# Minibinder variants against a Flavobacteriaceae DUF1643 protein

The target is a DUF1643 domain-containing protein from Flavobacteriaceae.

Target sequence: MKSNRGIICLPKKDGEKRFVIGKPGKRNLLCVGINPNTADGQQLDPTSRNVEKIALNNGYDGWILVNLYPRRTKKVSFLEREPDKTLFGQNLNLIRSIVSKNQFGFDRVWLAWGNDIDSLNQPYLKESAYHLCTMLRELNLDFVSAGINISGHPTHPSPQAMAQKFGKKSQDIKLTSFDVKSYTVRIRKSINQRCTGHKLDESLRWPSYTSRNT

Starting binder: MRREEVEELLEFLLELLERRSRGEEADLDYFKLEDILYVLIRGPDGDIVLFRVEGDKVEEMAELLEEVEEADGDNVEELREKAREIFARMLRS

Co-folded model of the target and the binder:
């Protein structure tokens, strides 16, 4: 059943996962967060409402939100330590499909996963970001962020992160250029340093995680 | 839509209907904007793909997708046949 005009959500009704949510329009902004919370095709949550408001105030009348990992949790620390390999691959493949055919007409990608990407218990989040940045850089897209945290990671659009970074003017945030090339080098180095002297989970090494999980 | 994309969407839709006939949940969402129908659907390999449907078949496709979402097993074969008919007309134009 089509639940609400203009809101897409896949899966439509699933309390455990969400690959994509958005309100498509004539000019669409792609936003990449960390993982979904409660928003669905019936109702946005505070984070997705901020994504919508910021996209509108930056000249877009539509937006699509995807994430580094599709499992719904309130906090990144609640995510499983070992990724569901099927979900991980499905998520990356959906994002690739959306941007490769570019049927929404994206010109800019808003990176927005925040500091929790550094979680030691969920190292696959940083690997997901590396794969996404590497793939997206091959396309004709500009990279932007709402801000850059002291950590060097792009600021997350949750009300808490926006208030911490910008105070009361979070709705007025201008999306500005993000140096994805330099960022990709830094996160690759971080991943490789973690693997020095350790065995990396071969099912999550880039590229092509889905071919290893079958 | 290109011919290859029409055929791919039909394949995905037929696979989705077969899963529905077994009582399985299937990932499908769609919406219409300015005479373009956007369809997000999970294919047989588990990948989720976006399709754009344009032109004079948009309304007929949207009606089909609504019926597919509401399918309860009793009318799955009827919907598969209807889908094939709609897509055959799309391929002829």
């Amino acid at each position: 059943m089509k639940s609400n005009r203009g809101i897409i959500c896949l899966p439509k009704k699933d309390g455990e996962k969400r690959f994509v949510i958005g309100k498509p329009g004539k000019r669409n902004l792609l936003c990449v967060g960390i993982n979904p919370n409660t928003a669905d095709g019936q109702q946005l949550d505070p984070t997705s409402r901020n994504v919508e408001k910021i996209a509108l105030n930056n000249g877009y009348d539509g937006w699509i939100l995807v994430n580094l990992y599709p499992r719904r949790t309130k906090k990144v620390s609640f995510l499983e330590r070992e990724p569901d390999k099927t979900l991980f691959g499905q998520n990356l493949n959906l994002i690739r499909s959306i941007v490769s055919k570019n049927q929404f007409g994206f010109d800019r990608v808003w990176l927005a996963w925040g500091n929790d990407i550094d979680s030691l218990n969920q190292p696959y989040l940083k690997e997901s970001a590396y794969h996404l940045c590497t793939m997206l850089r091959e396309l004709n897209l500009d990279f932007v962020s709402a801000g850059i945290n002291i950590s060097g990671h792009p600021t997350h659009p949750s009300p808490q992160a926006m208030a911490q970074k910008f105070g009361k003017k979070s709705q007025d945030i201008k999306l500005t250029s993000f140096d994805v090339k330099s960022y990709t080098v830094r996160i690759r180095k971080s991943i490789n340093q973690r693997c020095t002297g350790h065995k990396l989970d071969e099912s999550l090494r880039w590229p092509s995680y889905t071919s290893r999980n079958t | 839509m290109r011919r290859e994309e029409v055929e791919e969407l039909l394949e995905f839709l037929l696979e989705l209907l077969e899963r529905r006939s077994r009582g399985e949940e299937a990932d499908l969402d769609y919406f219409k904007l300015e005479d373009i129908l956007y369809v997000l659907i999970r294919g047989p390999d588990g990948d989720i793909v976006l399709f754009r449907v344009e032109g004079d078949k948009v309304e007929e496709m949207a009606e089909l997708l609504e019926e597919v979402e509401e399918a309860d097993g009793d009318n799955v074969e009827e919907l598969r046949e209807k889908a094939r008919e709609i897509f055959a007309r799309m391929l002829r134009s």

All structures and effects on binding described here come from computation, so they are informed estimates and not measurements.

## Variant 1: Tyr30→Glu and Arg52→His

These replacements are predicted to impair binding relative to the starting design. Tyr30, in the binder's first strand, only grazes the target's Lys2, while Arg52, in the third strand, rests against the target's Gln103. The variant cannot be placed reliably on the target, so its new contacts are unknown. The shorter histidine may fail to reach Gln103, but either replacement could be responsible. The starting design remains the running best.

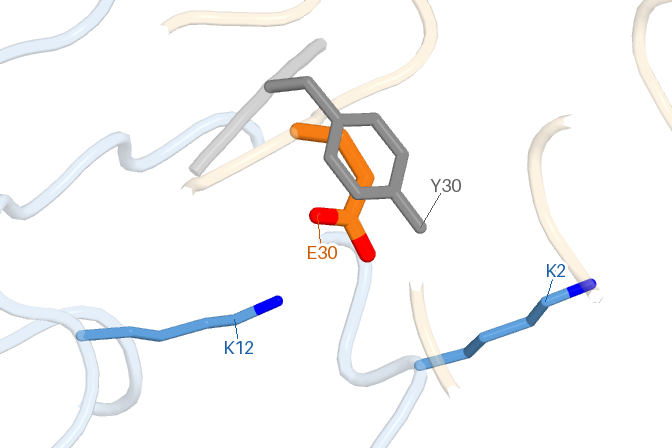
Tyr30→Glu near target Lys2 and Lys12, with the old side chain in gray, the new one in orange and target residues in blue. Only one of the repeated predictions is pictured each time, with dashes for its possible hydrogen bonds; the text follows the consensus of the predictions, so the two can differ.

## Variant 2: Glu5→Asp and Asp29→Phe

Computed binding goes down, and neither replacement is kept. Glu5, in the binder's first helix, has only marginal contact with target Lys101 and Gln103. Asp29, in the first strand, does more: it lies against target Ile8, hydrogen-bonds to the backbone of Cys9 and forms a salt bridge with Lys12. No dependable pose emerges for the variant. Phenylalanine cannot form a salt bridge, which makes it the likelier cause, though the two replacements are not separated.

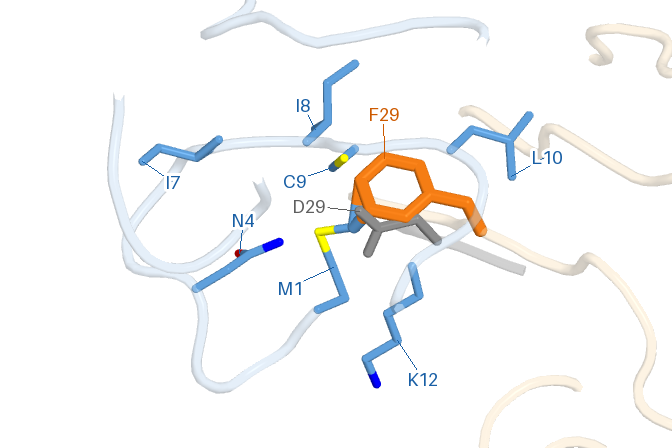
Asp29→Phe among target residues including Ile8, Cys9, Leu10 and Lys12.

## Variant 3: Glu11→Arg and Phe31→Val

This pair is expected to enhance affinity greatly, and the variant becomes the running best. Position 11, in the binder's first helix, has no lasting target contact as either residue. In the first strand, Phe31 sits against target Ile8, Pro24 and Phe104; valine keeps Ile8 and Pro24, gives up Phe104 and adds Gly6. The binder's Tyr38 now also reaches Pro24, while its Asp27 loosens from Pro11.

Valine is compact and well suited to strands, so it may let this edge of the binder settle more closely. Arg11 could also contribute, through the binder's fold or overall charge.

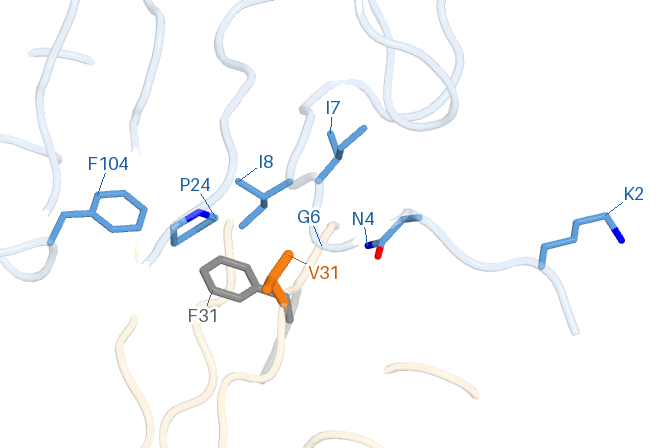
Phe31→Val with nearby target residues including Gly6, Ile8, Pro24 and Phe104.

## Variant 4: Tyr38→Phe and Ala62→Tyr

Predicted binding is sharply reduced, and the running best stands. Tyr38, in the binder's second strand, contacts target Pro24 and Phe104, whereas Ala62, in the second helix, has no stable contact with the target. The variant's placement is too uncertain to interpret. Phenylalanine removes only a hydroxyl, while tyrosine at 62 adds considerable bulk that might disturb the binder's own packing. This variant alone cannot assign the loss.

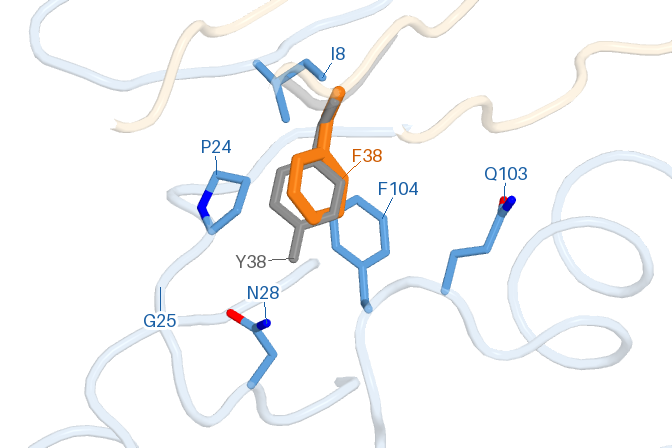
Tyr38→Phe, laid onto the earlier design's pose, near target Pro24, Gly25, Asn28 and Phe104.

## Variant 5: Asp29→Glu and Glu34→Arg

Affinity is expected to fall, so both replacements are dropped. Binder Glu29 preserves the hydrogen bond to the target's Cys9 backbone and the salt bridge with Lys12, and its contacts extend to Leu10. In a binder loop, Glu34 brushes target Lys26, but arginine finds no steady partner. The binder's Ile48 also loses contact with target Phe19.

Keeping the charge at 29 does not protect this variant. The longer side chain may nudge the binder out of position, or Arg34 may be unfavorable near a lysine.

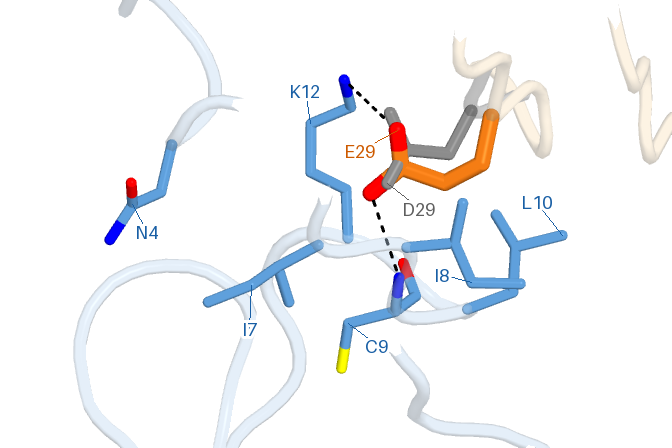
Asp29→Glu beside target Ile8, Cys9, Leu10 and Lys12.

## Variant 6: Asp27→Leu and Leu50→Glu

Computed binding drops steeply, leaving the running best as it is. Asp27, in the binder's first strand, lightly contacts target Leu10 and Pro11. Leu50, in the third strand, lies against target Gln103 and Phe104. The variant has no trustworthy pose. Burying a carboxylate against the Phe104 ring would plausibly be costly, although Leu27 may share the blame.

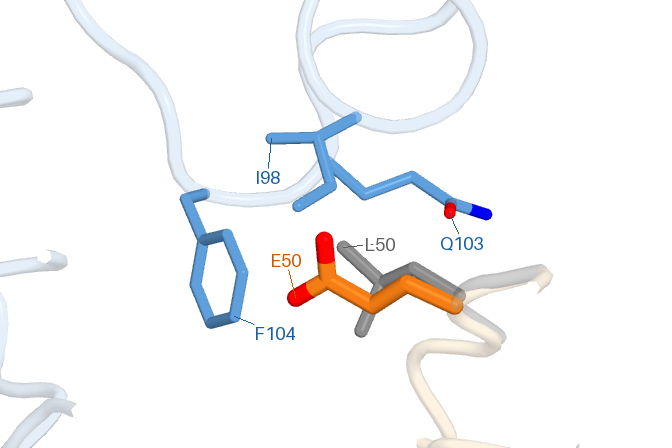
Leu50→Glu, laid onto the earlier design's pose, near target Ile98, Gln103 and Phe104.

## Variant 7: Asp29→Tyr

This single replacement is predicted to impair binding severely and is not carried forward. The binder's Tyr29 still contacts target Ile8 and Lys12 and still hydrogen-bonds to the Cys9 backbone, but the salt bridge with Lys12 is gone. With nothing else replaced, the loss belongs to position 29. The likely reading is that a large neutral ring is a poor substitute for a small acid beside this lysine.

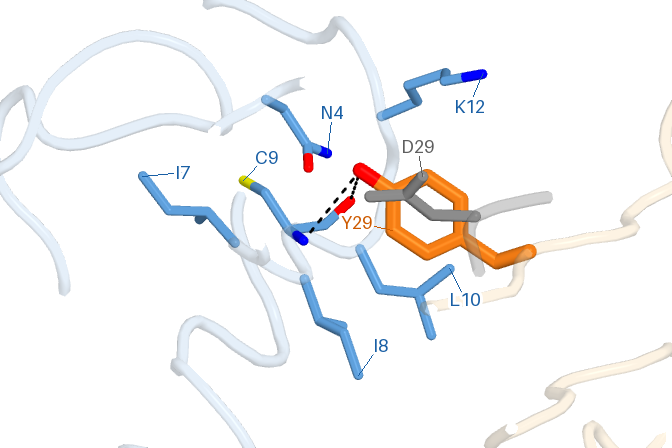
Asp29→Tyr alongside target Ile8, Cys9, Leu10 and Lys12.

## Variant 8: Asp29→Asn and Glu66→Gln

Predicted binding is much reduced, and the running best is retained. The binder adopts a different pose, in which Asn29 merely skims target Leu10 and no longer engages Ile8, Cys9 or Lys12. In the binder's second helix, the faint contact between Glu66 and target Met1 disappears with glutamine.

Both replacements remove a negative charge while roughly preserving shape. That suggests charge helps orient the binder on the target's lysine-bearing N-terminal stretch, with Asp29 probably mattering more.

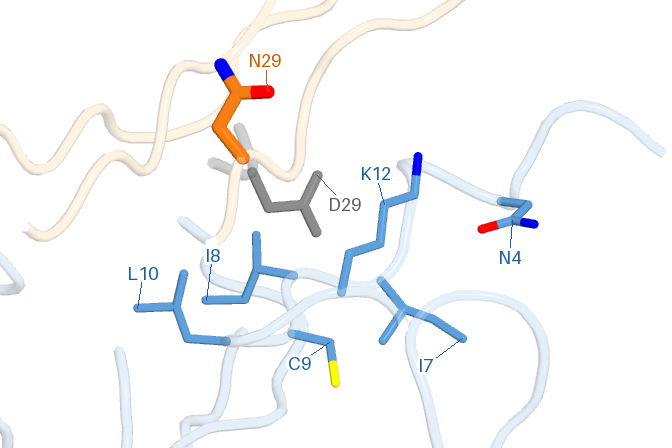
Asp29→Asn shown with target Ile8, Cys9, Leu10 and Lys12.

## Variant 9: Arg42→Val and Ile48→Ala

Predicted binding is essentially unchanged, and the pair is not adopted. Arg42, in the binder's second strand, just reaches target Leu10, whereas valine meets Gln90. Ile48, in the third strand, covers the target's hydrophobic Leu10, Phe19 and Leu94; alanine keeps Leu94 and picks up Gln90.

The pose shifts. Binder Asp29 trades target Ile8 and the Cys9 hydrogen bond for Pro11 and a hydrogen bond to the Lys12 backbone. Binder Tyr30 gains a backbone hydrogen bond to Lys12, and Val31 leaves target Gly6. The new contacts appear to offset the lost ones.

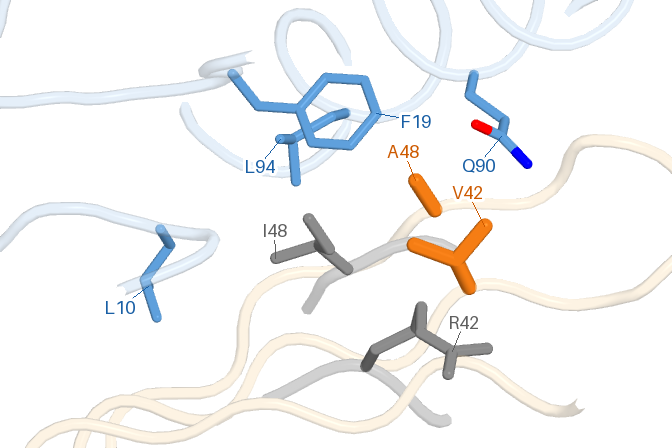
Ile48→Ala and Arg42→Val near target Leu10, Phe19, Gln90 and Leu94.

## Variant 10: Glu66→Asp and Glu70→Ile

Computed binding goes up, making this variant the running best. Both positions are in the binder's second helix. The light contact at 66 moves from target Met1 to Lys2, and position 70 has no persistent target contact before or after. Elsewhere, binder Asp27 regains its fit against target Pro11. An acid near Lys2 is chemically reasonable, but these small differences neither explain the gain well nor show which replacement provides it.

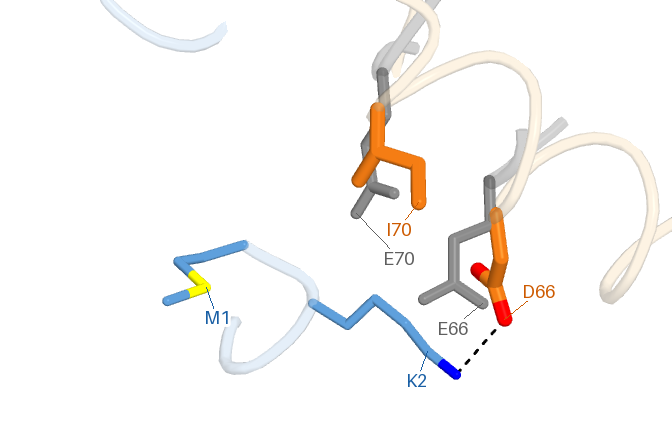
Glu66→Asp and Glu70→Ile with target Met1 and Lys2.

## Variant 11: Asp29→Trp and Asp66→Trp

The double replacement is expected to reduce affinity greatly and is discarded. It removes the binder's Asp29 carboxylate, which pairs with target Lys12, and the Asp66 carboxylate near target Lys2. No credible pose is found. Lost charge and added bulk could both contribute, in line with the other aromatic replacements at 29.

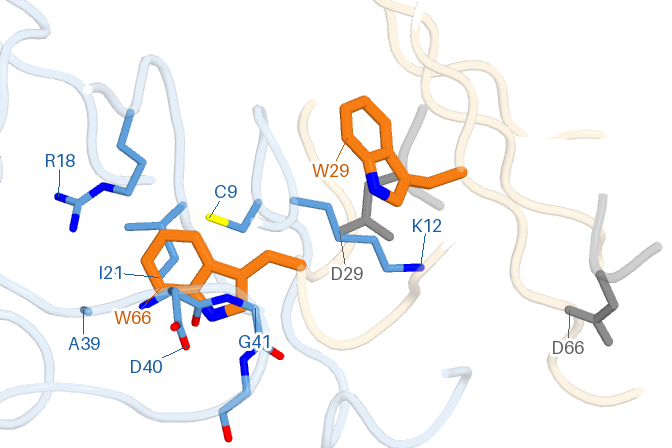
Asp29→Trp and Asp66→Trp, laid onto the earlier design's pose, with target residues including Cys9, Lys12, Arg18 and Asp40.

## Variant 12: Leu50→Ala

Predicted binding is improved by this replacement alone, and it joins the running best. Alanine keeps the contact that the binder's Leu50 makes with target Phe104. The gains appear in the binder's second strand: Leu40 now reaches Phe104, and Tyr38 hydrogen-bonds to target Asn28 and the Gly25 backbone.

A smaller side chain probably lets the sheet sit closer around Phe104. Unlike the glutamate tried earlier, alanine also keeps this spot nonpolar.

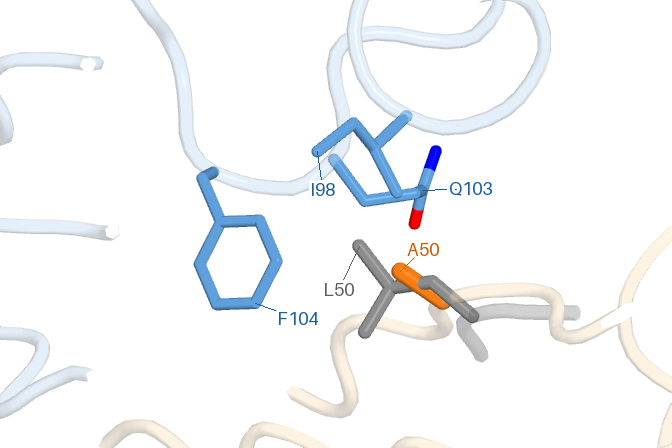
Leu50→Ala next to target Ile98, Gln103 and Phe104.

## Variant 13: Asp27→Glu and Tyr38→Phe

Computed binding holds about level, so the running best stays. Binder Glu27 contacts target Leu10 and Pro11 just as aspartate does. Phe38 keeps the ring against target Pro24 and Phe104 but cannot hydrogen-bond to Gly25 or Asn28. Binder Asp66 also loses a contact with target Met1.

The ring at 38 thus seems more important than its hydroxyl. This points toward Ala62→Tyr as the problem in variant 4, although the surrounding sequence differs.

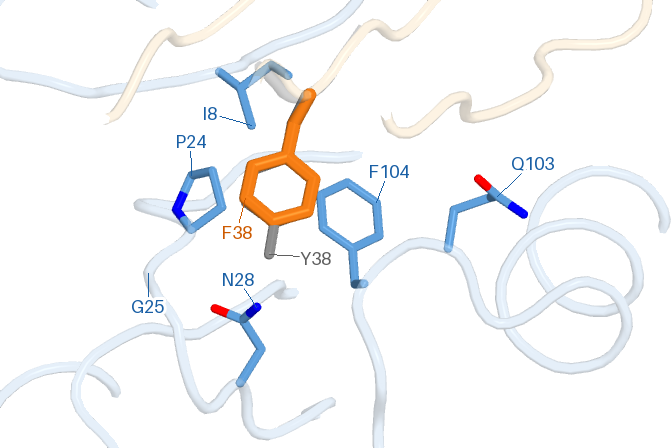
Tyr38→Phe with target Pro24, Gly25, Asn28 and Phe104.

## Variant 14: Glu18→Arg and Asp27→Glu

No appreciable change in affinity is predicted, and neither replacement is retained. Position 18, in the binder's first helix, makes no consistent target contact with either charge. Glu27 again preserves the contacts with target Leu10 and Pro11, suggesting that either acid fits there.

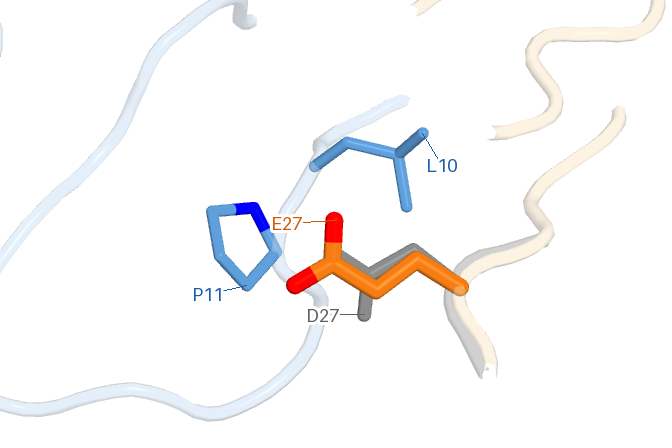
Asp27→Glu beside target Leu10 and Pro11.

## Variant 15: Glu18→Arg and Asp45→Asn

Expected affinity stays much the same, as does the running best. Binder Arg18 again has no regular partner on the target. In a binder loop, Asp45 has none either, while asparagine comes just within reach of target Tyr209 and Asn213. Binder Asp66 loses its contact and hydrogen bond with target Met1. These peripheral interactions seem to count for little.

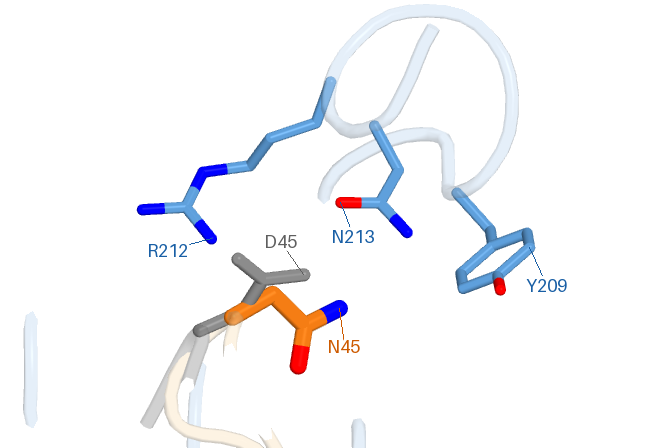
Asp45→Asn near target Tyr209, Arg212 and Asn213.

## The resulting design and what the target favors

The best design overall is variant 12, which carries Glu11→Arg, Phe31→Val, Leu50→Ala, Glu66→Asp and Glu70→Ile. Its predicted binding is far better than that of the starting design, and its interface is modelled with confidence.

Final binder: MRREEVEELLRFLLELLERRSRGEEADLDYVKLEDILYVLIRGPDGDIVAFRVEGDKVEEMAELLDEVEIADGDNVEELREKAREIFARMLRS

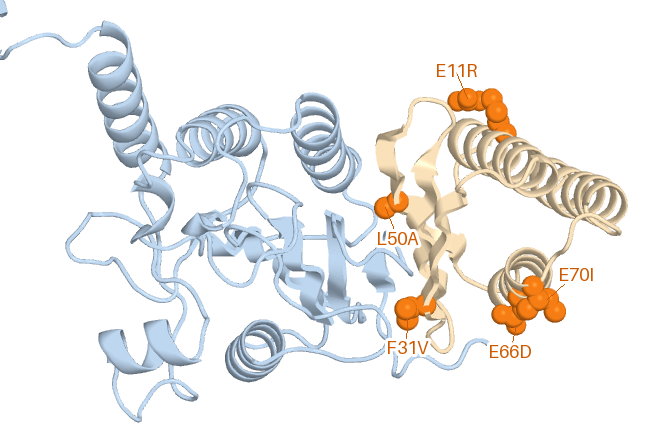
The whole final complex, with the target in pale blue, the binder in pale orange and side chains that differ from the start as orange spheres.

The predictions favor a binder whose strands lie against the target's Ile8–Lys12 stretch and the hydrophobic surface around Phe104. The clearest preference is for aspartate at binder position 29, since every variant that replaces it has lower computed binding. In the final model it hydrogen-bonds to the target's Cys9 backbone and pairs with Lys2, while binder Glu69 pairs with Lys12.

Compact nonpolar side chains are favored at binder positions 31 and 50: valine against target Gly6, Ile8 and Pro24, and alanine against Phe104. Only the alanine's benefit is shown in isolation. An aromatic ring at 38 covers target Pro24 and Phe104, with the hydroxyl apparently optional. Binder Leu40 and Ile48 complete the hydrophobic contact, though alanine at 48 is tolerated alongside Val42 in a shifted pose. Either acid suits 27, and 18 and 45 appear permissive.

The predictions argue most firmly against an aromatic or uncharged residue at 29. More tentatively, because each comes from a paired replacement, they discourage a charge at 50, bulk at 62 and loss of the acid at 66.